Designing a minibinder against an ArsR family transcriptional regulator

This site on an ArsR family transcriptional regulator poses a mixed chemical problem. Its helices present leucines and phenylalanines close to serines and positively charged residues, so a binder must cover an oily surface without leaving buried polar groups unpaired.

Target sequence: MQRVFEALSSSVRRKILAYLAHTELSAGEIAGRFAMSKPSISQHLAVLESAGLIAGEKRGQFVFYRQVEDSLLNTLNGFVQEACPVGRPLKRESAALAEDRRQAKPGTDEPQPG

Starting design, a helical minibinder of 70 residues: SMTVKQFKKKAKKVVKKAIRAKSEKEAVAYAAAFVKEAAKQDLSPDEFDEVLDILFGSFGVDEEDLDDDD

Co-folded model of the target and the binder:
């Protein structure tokens, strides 16, 4: 429990969670969205993963992160994102990305850092 | 606005209740109820973010230090 509260204590980490609400993303994609270095984003992702809020999966040379669905800890996170005006624009972007990727063919890749 | 100040102070009191909770589920319920109440207010996104920083960042702080805000 303290790990979840600590993980949610950073506005950057709350924003990362909101951005992952509807799609999975690589560290490079997240770093590009928040104009942060990849090592800095990776440190935040490690904190979130240690708290059980996200999980990474290696796919080729990249690791893709997604929210973990089925825990009491994610109930609090989901409520924070849905009730929180800070997270709502990022959730909308996440949903738009998911929609865009669902409509796009599997061969459509955008440069992830920018 | 005075609602931001009130909610920052309330966040620390909610953490005190969560620390004393009998279960993780009860502690989460206190935090969730506070977030829901704060979300109903006319706080800007930045103001709401500050309230959340206090709520989640106060966990593990000594209880007596949680009463220092005016």

All structures and binding outcomes here are computed, and none comes from experiment. Each trial applies swaps to the reference, meaning the best design so far, and is compared with it. Swaps always refer to the binder, and target residues are marked as such.

1. Problem: How does K36S/F48L compare with the starting design? Solution: It ranks about the same, and the reference stays. On helix 2, serine keeps the contact that K36 makes with target F79, suggesting that a long, charged side chain is dispensable there. On helix 3, F48 lies against target C84 and P85, whereas leucine only grazes target A83. That packing appears to contribute little.

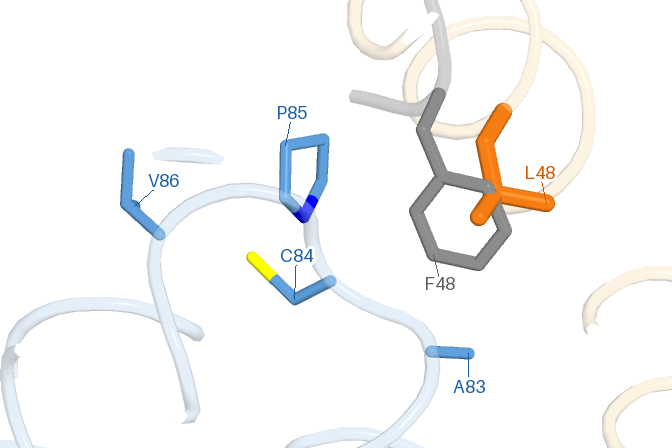
F48L beside target A83, C84, P85 and V86, with the old side chain gray, the new one orange and target residues blue. Dashes in these pictures mark polar contacts in a single prediction; the text counts only contacts that most of the models share.

2. Problem: What does E24F/F56Q do? Solution: It is predicted to impair binding severely. In the reference, E24 on helix 2 touches target M1, while F56 on helix 3 nestles among target F5, L8, S9 and V80. The variant cannot be placed reliably, so its contacts are unknown. Putting a polar amide in a largely hydrophobic pocket is a plausible cause, though E24F may contribute.

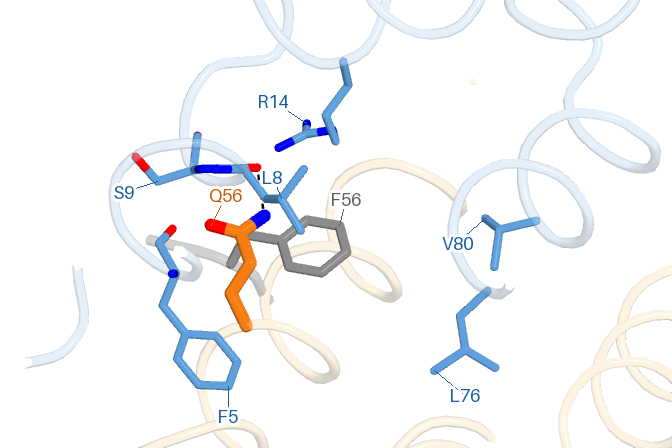
F56Q with target F5, L8, S9, R14, L76 and V80.

3. Problem: Where does V28I/D49Y rank? Solution: It ranks lower, with no dependable model of the complex. V28 on helix 2 normally meets target L72 and L76. D49 on helix 3 hydrogen-bonds to target S11 and makes both a salt bridge and a backbone hydrogen bond with target R14. Tyrosine cannot supply the negative charge, and isoleucine adds bulk, so either swap could be responsible.

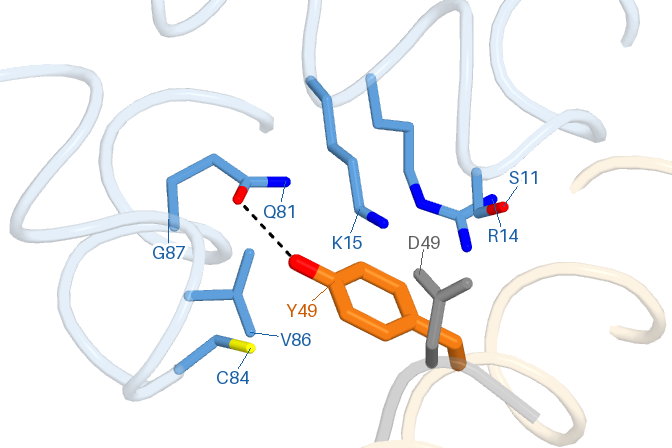
D49Y among target residues including S11, R14 and K15.

4. Problem: How does F56N/F59D fare? Solution: It is a poorer predicted binder, and its placement is uncertain. Both rings belong to helix 3 and contact target F5, with F59 also reaching target M1 and Q2. Asparagine and aspartate are smaller and costly to remove from water, so they probably cover this surface poorly.

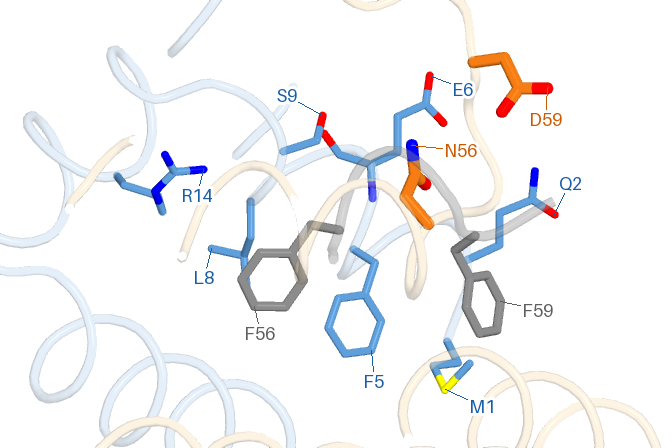
F56N/F59D with target M1, Q2, F5, E6, L8, S9 and R14.

5. Problem: What follows from E24Q/D53A? Solution: Predicted binding is essentially unchanged, and neither swap is kept. Residue 24 shifts its contact from target M1 to L72. On helix 3, alanine gives up the D53 salt bridge to target R14 and merely brushes target S9 and R14. That bridge may be expendable because D49 also pairs with the arginine, although the two swaps could offset each other.

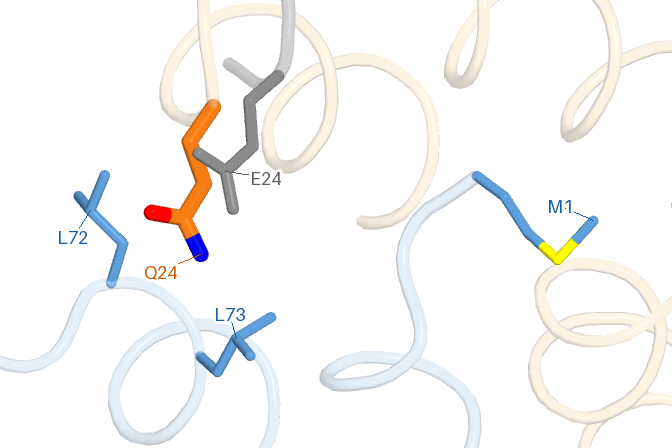
E24Q near target M1, L72 and L73.

6. Problem: How does the interaction respond to L52F/F56V? Solution: The modelled interaction gets weaker. L52 rests against target R14, one helical turn from F56, so the pair effectively moves the aromatic ring along helix 3. No reliable arrangement emerges, but the result suggests that a ring at 52 cannot compensate for a short valine at 56.

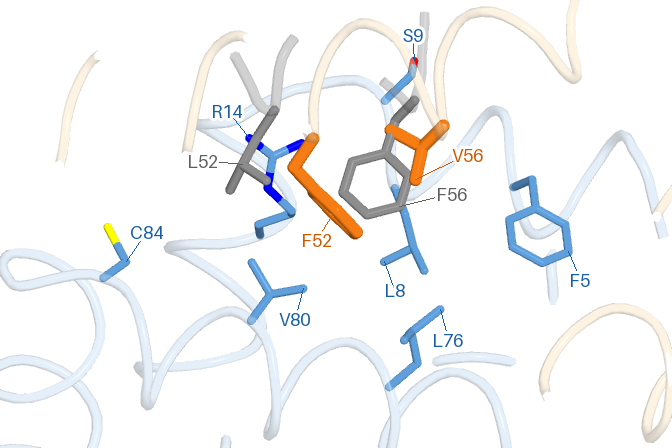
L52F/F56V with target F5, L8, S9, R14, L76, V80 and C84.

7. Problem: What is the effect of A39W/F56W? Solution: It is computed to be unfavorable. A39 on helix 2 contacts target A83 in the reference, and both swaps introduce the largest side chain. Tryptophan keeps position 56 aromatic but may not fit beside target F5 and L8. Without a trustworthy structure, crowding at either position remains a guess.

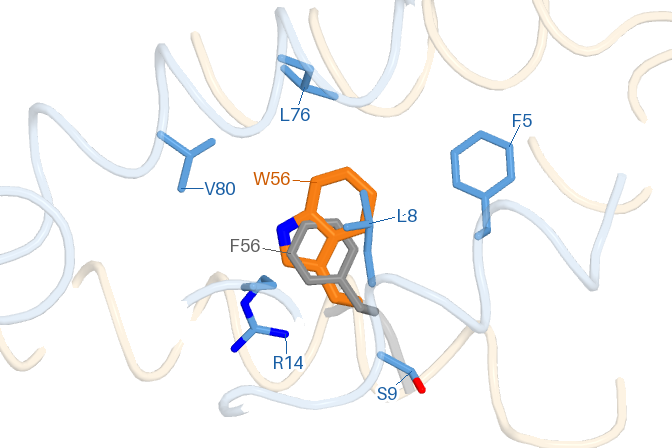
F56W beside target F5, L8, S9, R14, L76 and V80.

8. Problem: Does A39G/F56V change the ranking? Solution: The variant ranks lower, and its contacts are unresolved. Glycine removes the methyl group that touches target A83 and tends to destabilize helices. Valine is hydrophobic but probably too short to span target F5, L8 and V80 as phenylalanine does. F56V has now lost with two different partners, which casts suspicion on it.

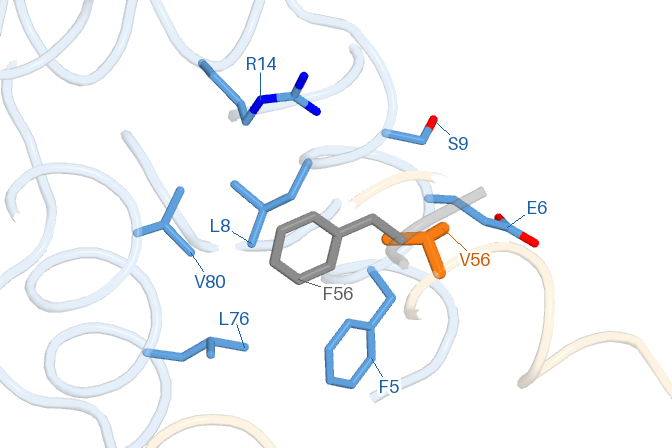
F56V among target residues including F5, L8, S9 and V80.

9. Problem: What happens with L52D/F56Y? Solution: The pair is predicted to impair binding. Aspartate could in principle pair with target R14, which L52 touches, and tyrosine adds only a hydroxyl to F56. Yet no convincing complex results. Both swaps bring polar groups into nonpolar packing, where they may shed water without finding partners.

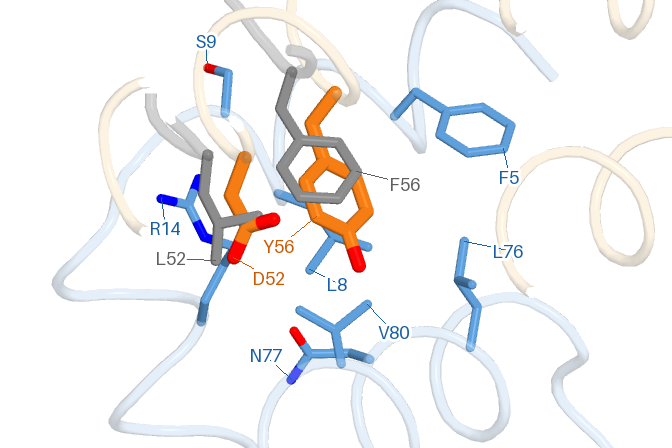
L52D/F56Y with target F5, L8, S9, R14, L76, N77 and V80.

10. Problem: How does V28W/V35W compare with the reference? Solution: It is a far poorer predicted binder. These valines share a face of helix 2, with V28 against target L72 and L76, and V35 against target F79 and V80. Two tryptophans may hold the helices apart, although the variant's position is too uncertain to show this.

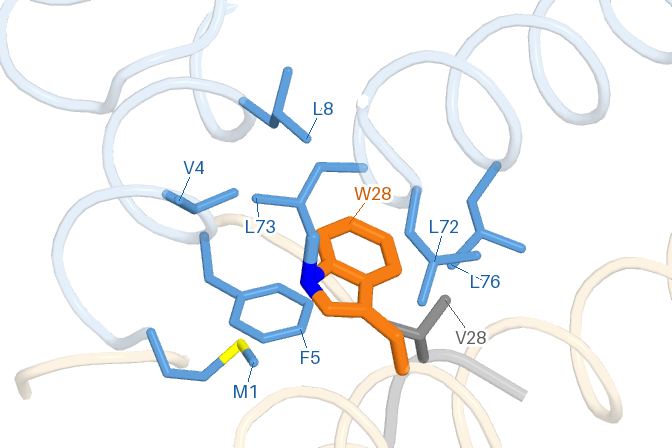
V28W among target residues including F5, L72, L73 and L76.

11. Problem: What does E24L/D62P do? Solution: It is predicted to improve binding greatly and becomes the reference. Whereas glutamate touches target M1, leucine lies against target F5 and L72. Binder A27 and V28 also gain target F5, and L52 gains target V80, while A31, A39 and F56 lose target F5, A83 and V80, respectively. Leucine plausibly suits this oily patch better than a charge does. Loop residue 62 makes no lasting target contact in either form, but proline could help by stiffening the chain, so the credit cannot be divided.

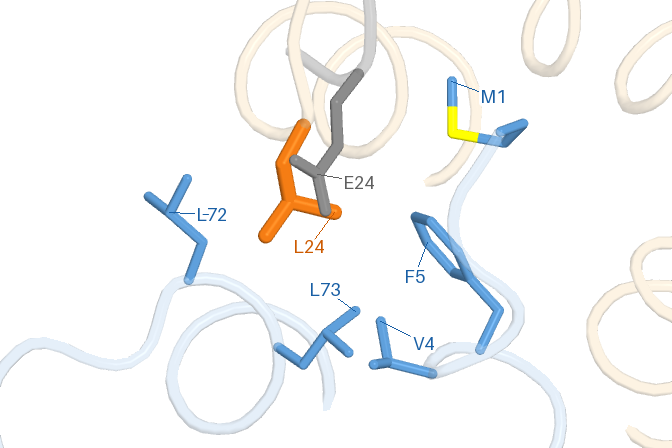
E24L with target M1, V4, F5, L72 and L73.

12. Problem: Where does D49E/F56K rank? Solution: It ranks far lower, without a well-defined binding position. In this reference, D49 engages target S11 and R14, and F56 contacts target F5, L8, S9, R14 and L76. Glutamate keeps the charge but lengthens the reach. Lysine seems the harsher change, since it would put a positive charge among hydrophobic groups and next to an arginine.

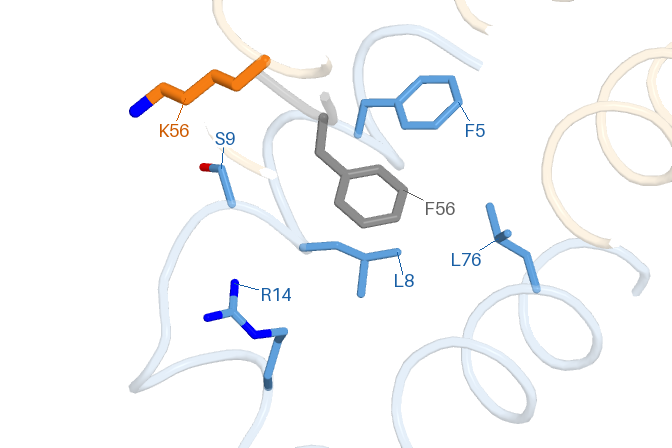
F56K beside target F5, L8, S9, R14 and L76.

13. Problem: How does V28A/I54F fare? Solution: It is a better predicted binder, and both swaps enter the reference. Alanine at 28 retains target F5 but loses target L76. Residue 54, on helix 3, has no persistent target contact before or after. Elsewhere, A32 gains target F79, D53 meets target S9, and D49 adds a salt bridge to target K15. The helices may settle differently, but the contacts do not reveal which swap is responsible.

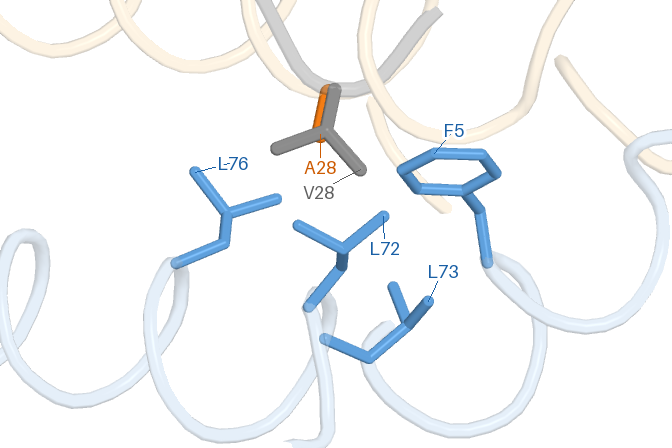
V28A with target F5, L72, L73 and L76.

14. Problem: What follows from V35W/K36F? Solution: The modelled interaction gets much weaker. Residue 35 keeps target V80 but trades target F79 for the polar N77, while residue 36 adds target V80 to its contact with F79. Further along helix 2, L24 loses target L72 and L73, and A31 loses target L76, although A32 picks it up. The added bulk probably shifts the helix at the expense of existing packing.

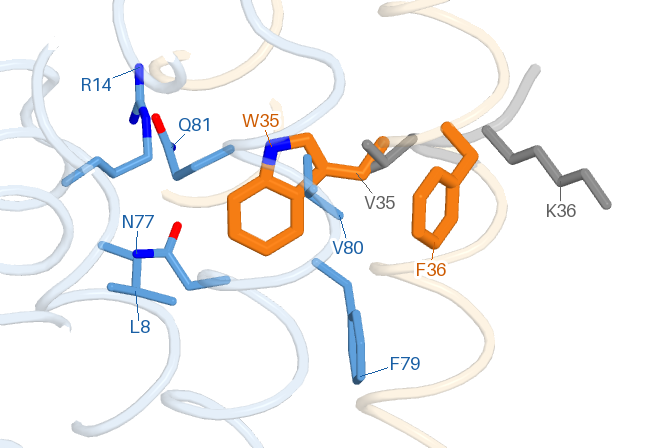
V35W/K36F with target L8, R14, N77, F79, V80 and Q81.

15. Problem: What is the effect of A28L/V35S? Solution: It is computed to be unfavorable. Leucine at 28 reaches target L73 and L76 as well as F5. Serine, however, gives up valine's packing against target F79 and V80, and only skims target V80 and A83. Binder A31 and F56 lose target L76, and D49 loses its bridge to target K15. A small polar residue at 35 may leave the hydrophobic surface poorly covered, or leucine may displace its neighbors.

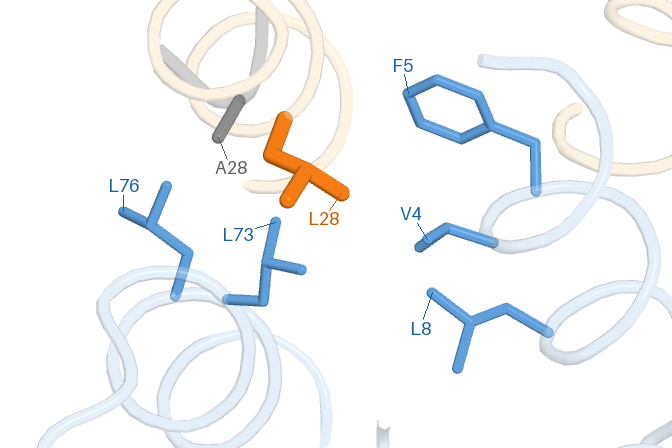
A28L near target V4, F5, L8, L73 and L76.

16. Problem: Does L24W/A28M change the ranking? Solution: The variant ranks much lower. L24 contacts target F5, L72 and L73, while tryptophan keeps only L72 of these and turns to target M1 and V4. Methionine at 28 leaves target F5 for L72 and L76. Despite some gains elsewhere, the D49 bridge to target K15 also disappears. Both swapped positions lose target F5, suggesting that fit around that ring matters more than hydrophobic bulk.

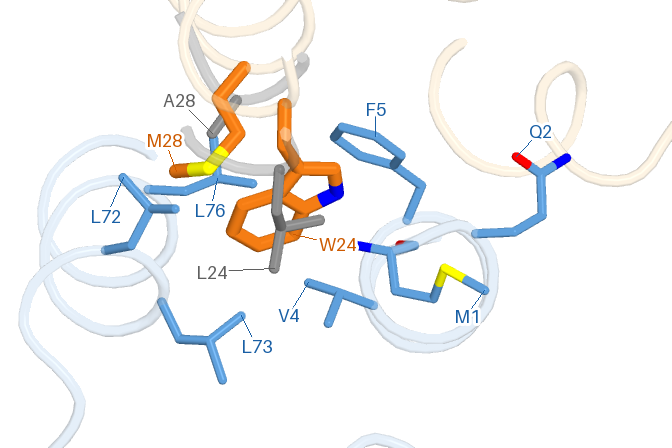
L24W/A28M with target M1, Q2, V4, F5, L72, L73 and L76.

17. Problem: What happens with A31W/G60I? Solution: The pair is computed to be strongly unfavorable and yields no credible bound arrangement. In the reference, A31 on helix 2 sits against target L76, and G60 on helix 3 lightly touches target R3 and E6. Tryptophan may overfill the space between helices, though a branched side chain at 60 could also interfere.

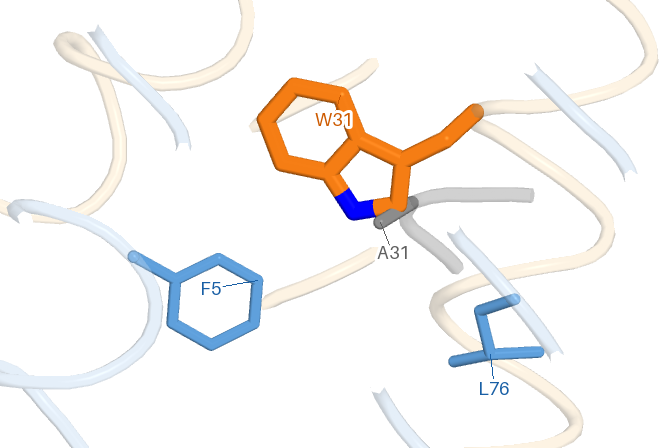
A31W beside target F5 and L76.

18. Problem: How does L24M/F56I compare with the reference? Solution: It is a much poorer predicted binder, with contacts that cannot be assigned. Both original residues touch target F5, and both replacements remain hydrophobic. Methionine is more flexible than leucine, however, and isoleucine lacks phenylalanine's flat face and reach. Shape therefore seems to matter at one or both positions.

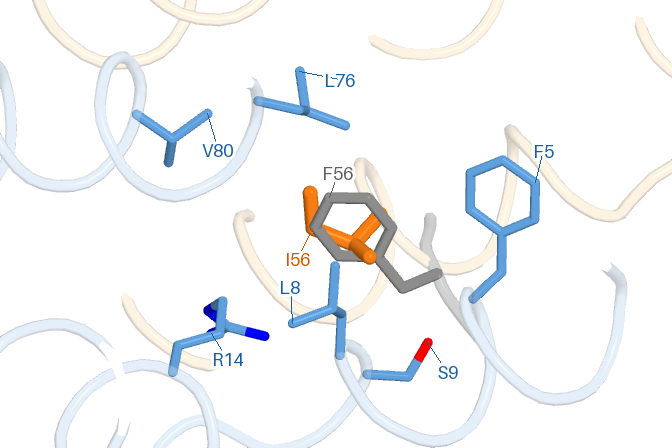
F56I with target F5, L8, S9, R14, L76 and V80.

19. Problem: Where does F7L/A28V rank? Solution: It ranks higher and becomes the reference. Valine at 28 keeps target F5 and adds target L72 and L76, plausibly filling the space more fully. Residue 7, on helix 1, has no stable target contact in either form. Because position 28 has now changed in both directions within improving pairs, neither alanine nor valine is established as superior.

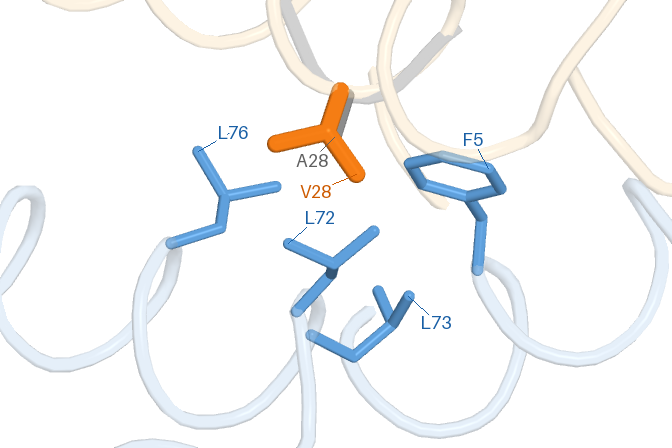
A28V with target F5, L72, L73 and L76.

The design from trial 19 is the best overall and is a far better predicted binder than the start. It carries F7L/E24L/I54F/D62P, with position 28 back at valine. It differs from the trial 11 design only by F7L/I54F, so that pair is computed to be favorable, for reasons that direct contacts do not explain.

Final sequence: SMTVKQLKKKAKKVVKKAIRAKSLKEAVAYAAAFVKEAAKQDLSPDEFDEVLDFLFGSFGVPEEDLDDDD

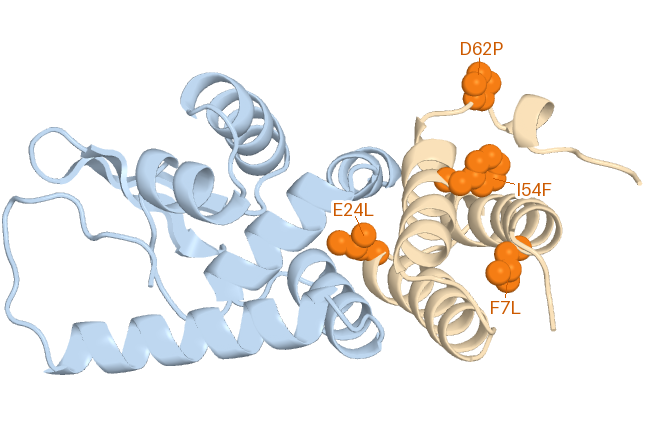
The final complex, with the target pale blue, the binder pale orange and side chains that differ from the start as orange spheres.

The predictions favor a binder that surrounds target F5 with well-fitted nonpolar side chains, here L24, A27, V28, F56 and F59. Phenylalanine looks especially important at 56, since every variant replacing it ranks lower, although each carries a second swap. Along helix 2, the favored pattern is leucine at 24 for target L72 and L73, a compact valine or alanine at 28, and valine at 35 for target F79 and V80.

At the polar edge, the top design pairs D49 with target R14 and K15, supported by an apparently less essential D53. The changes to avoid, as far as paired swaps can show, are tryptophans along the contact face of helix 2, polar residues at 35, 56 or 59, and even hydrophobic substitutes for F56.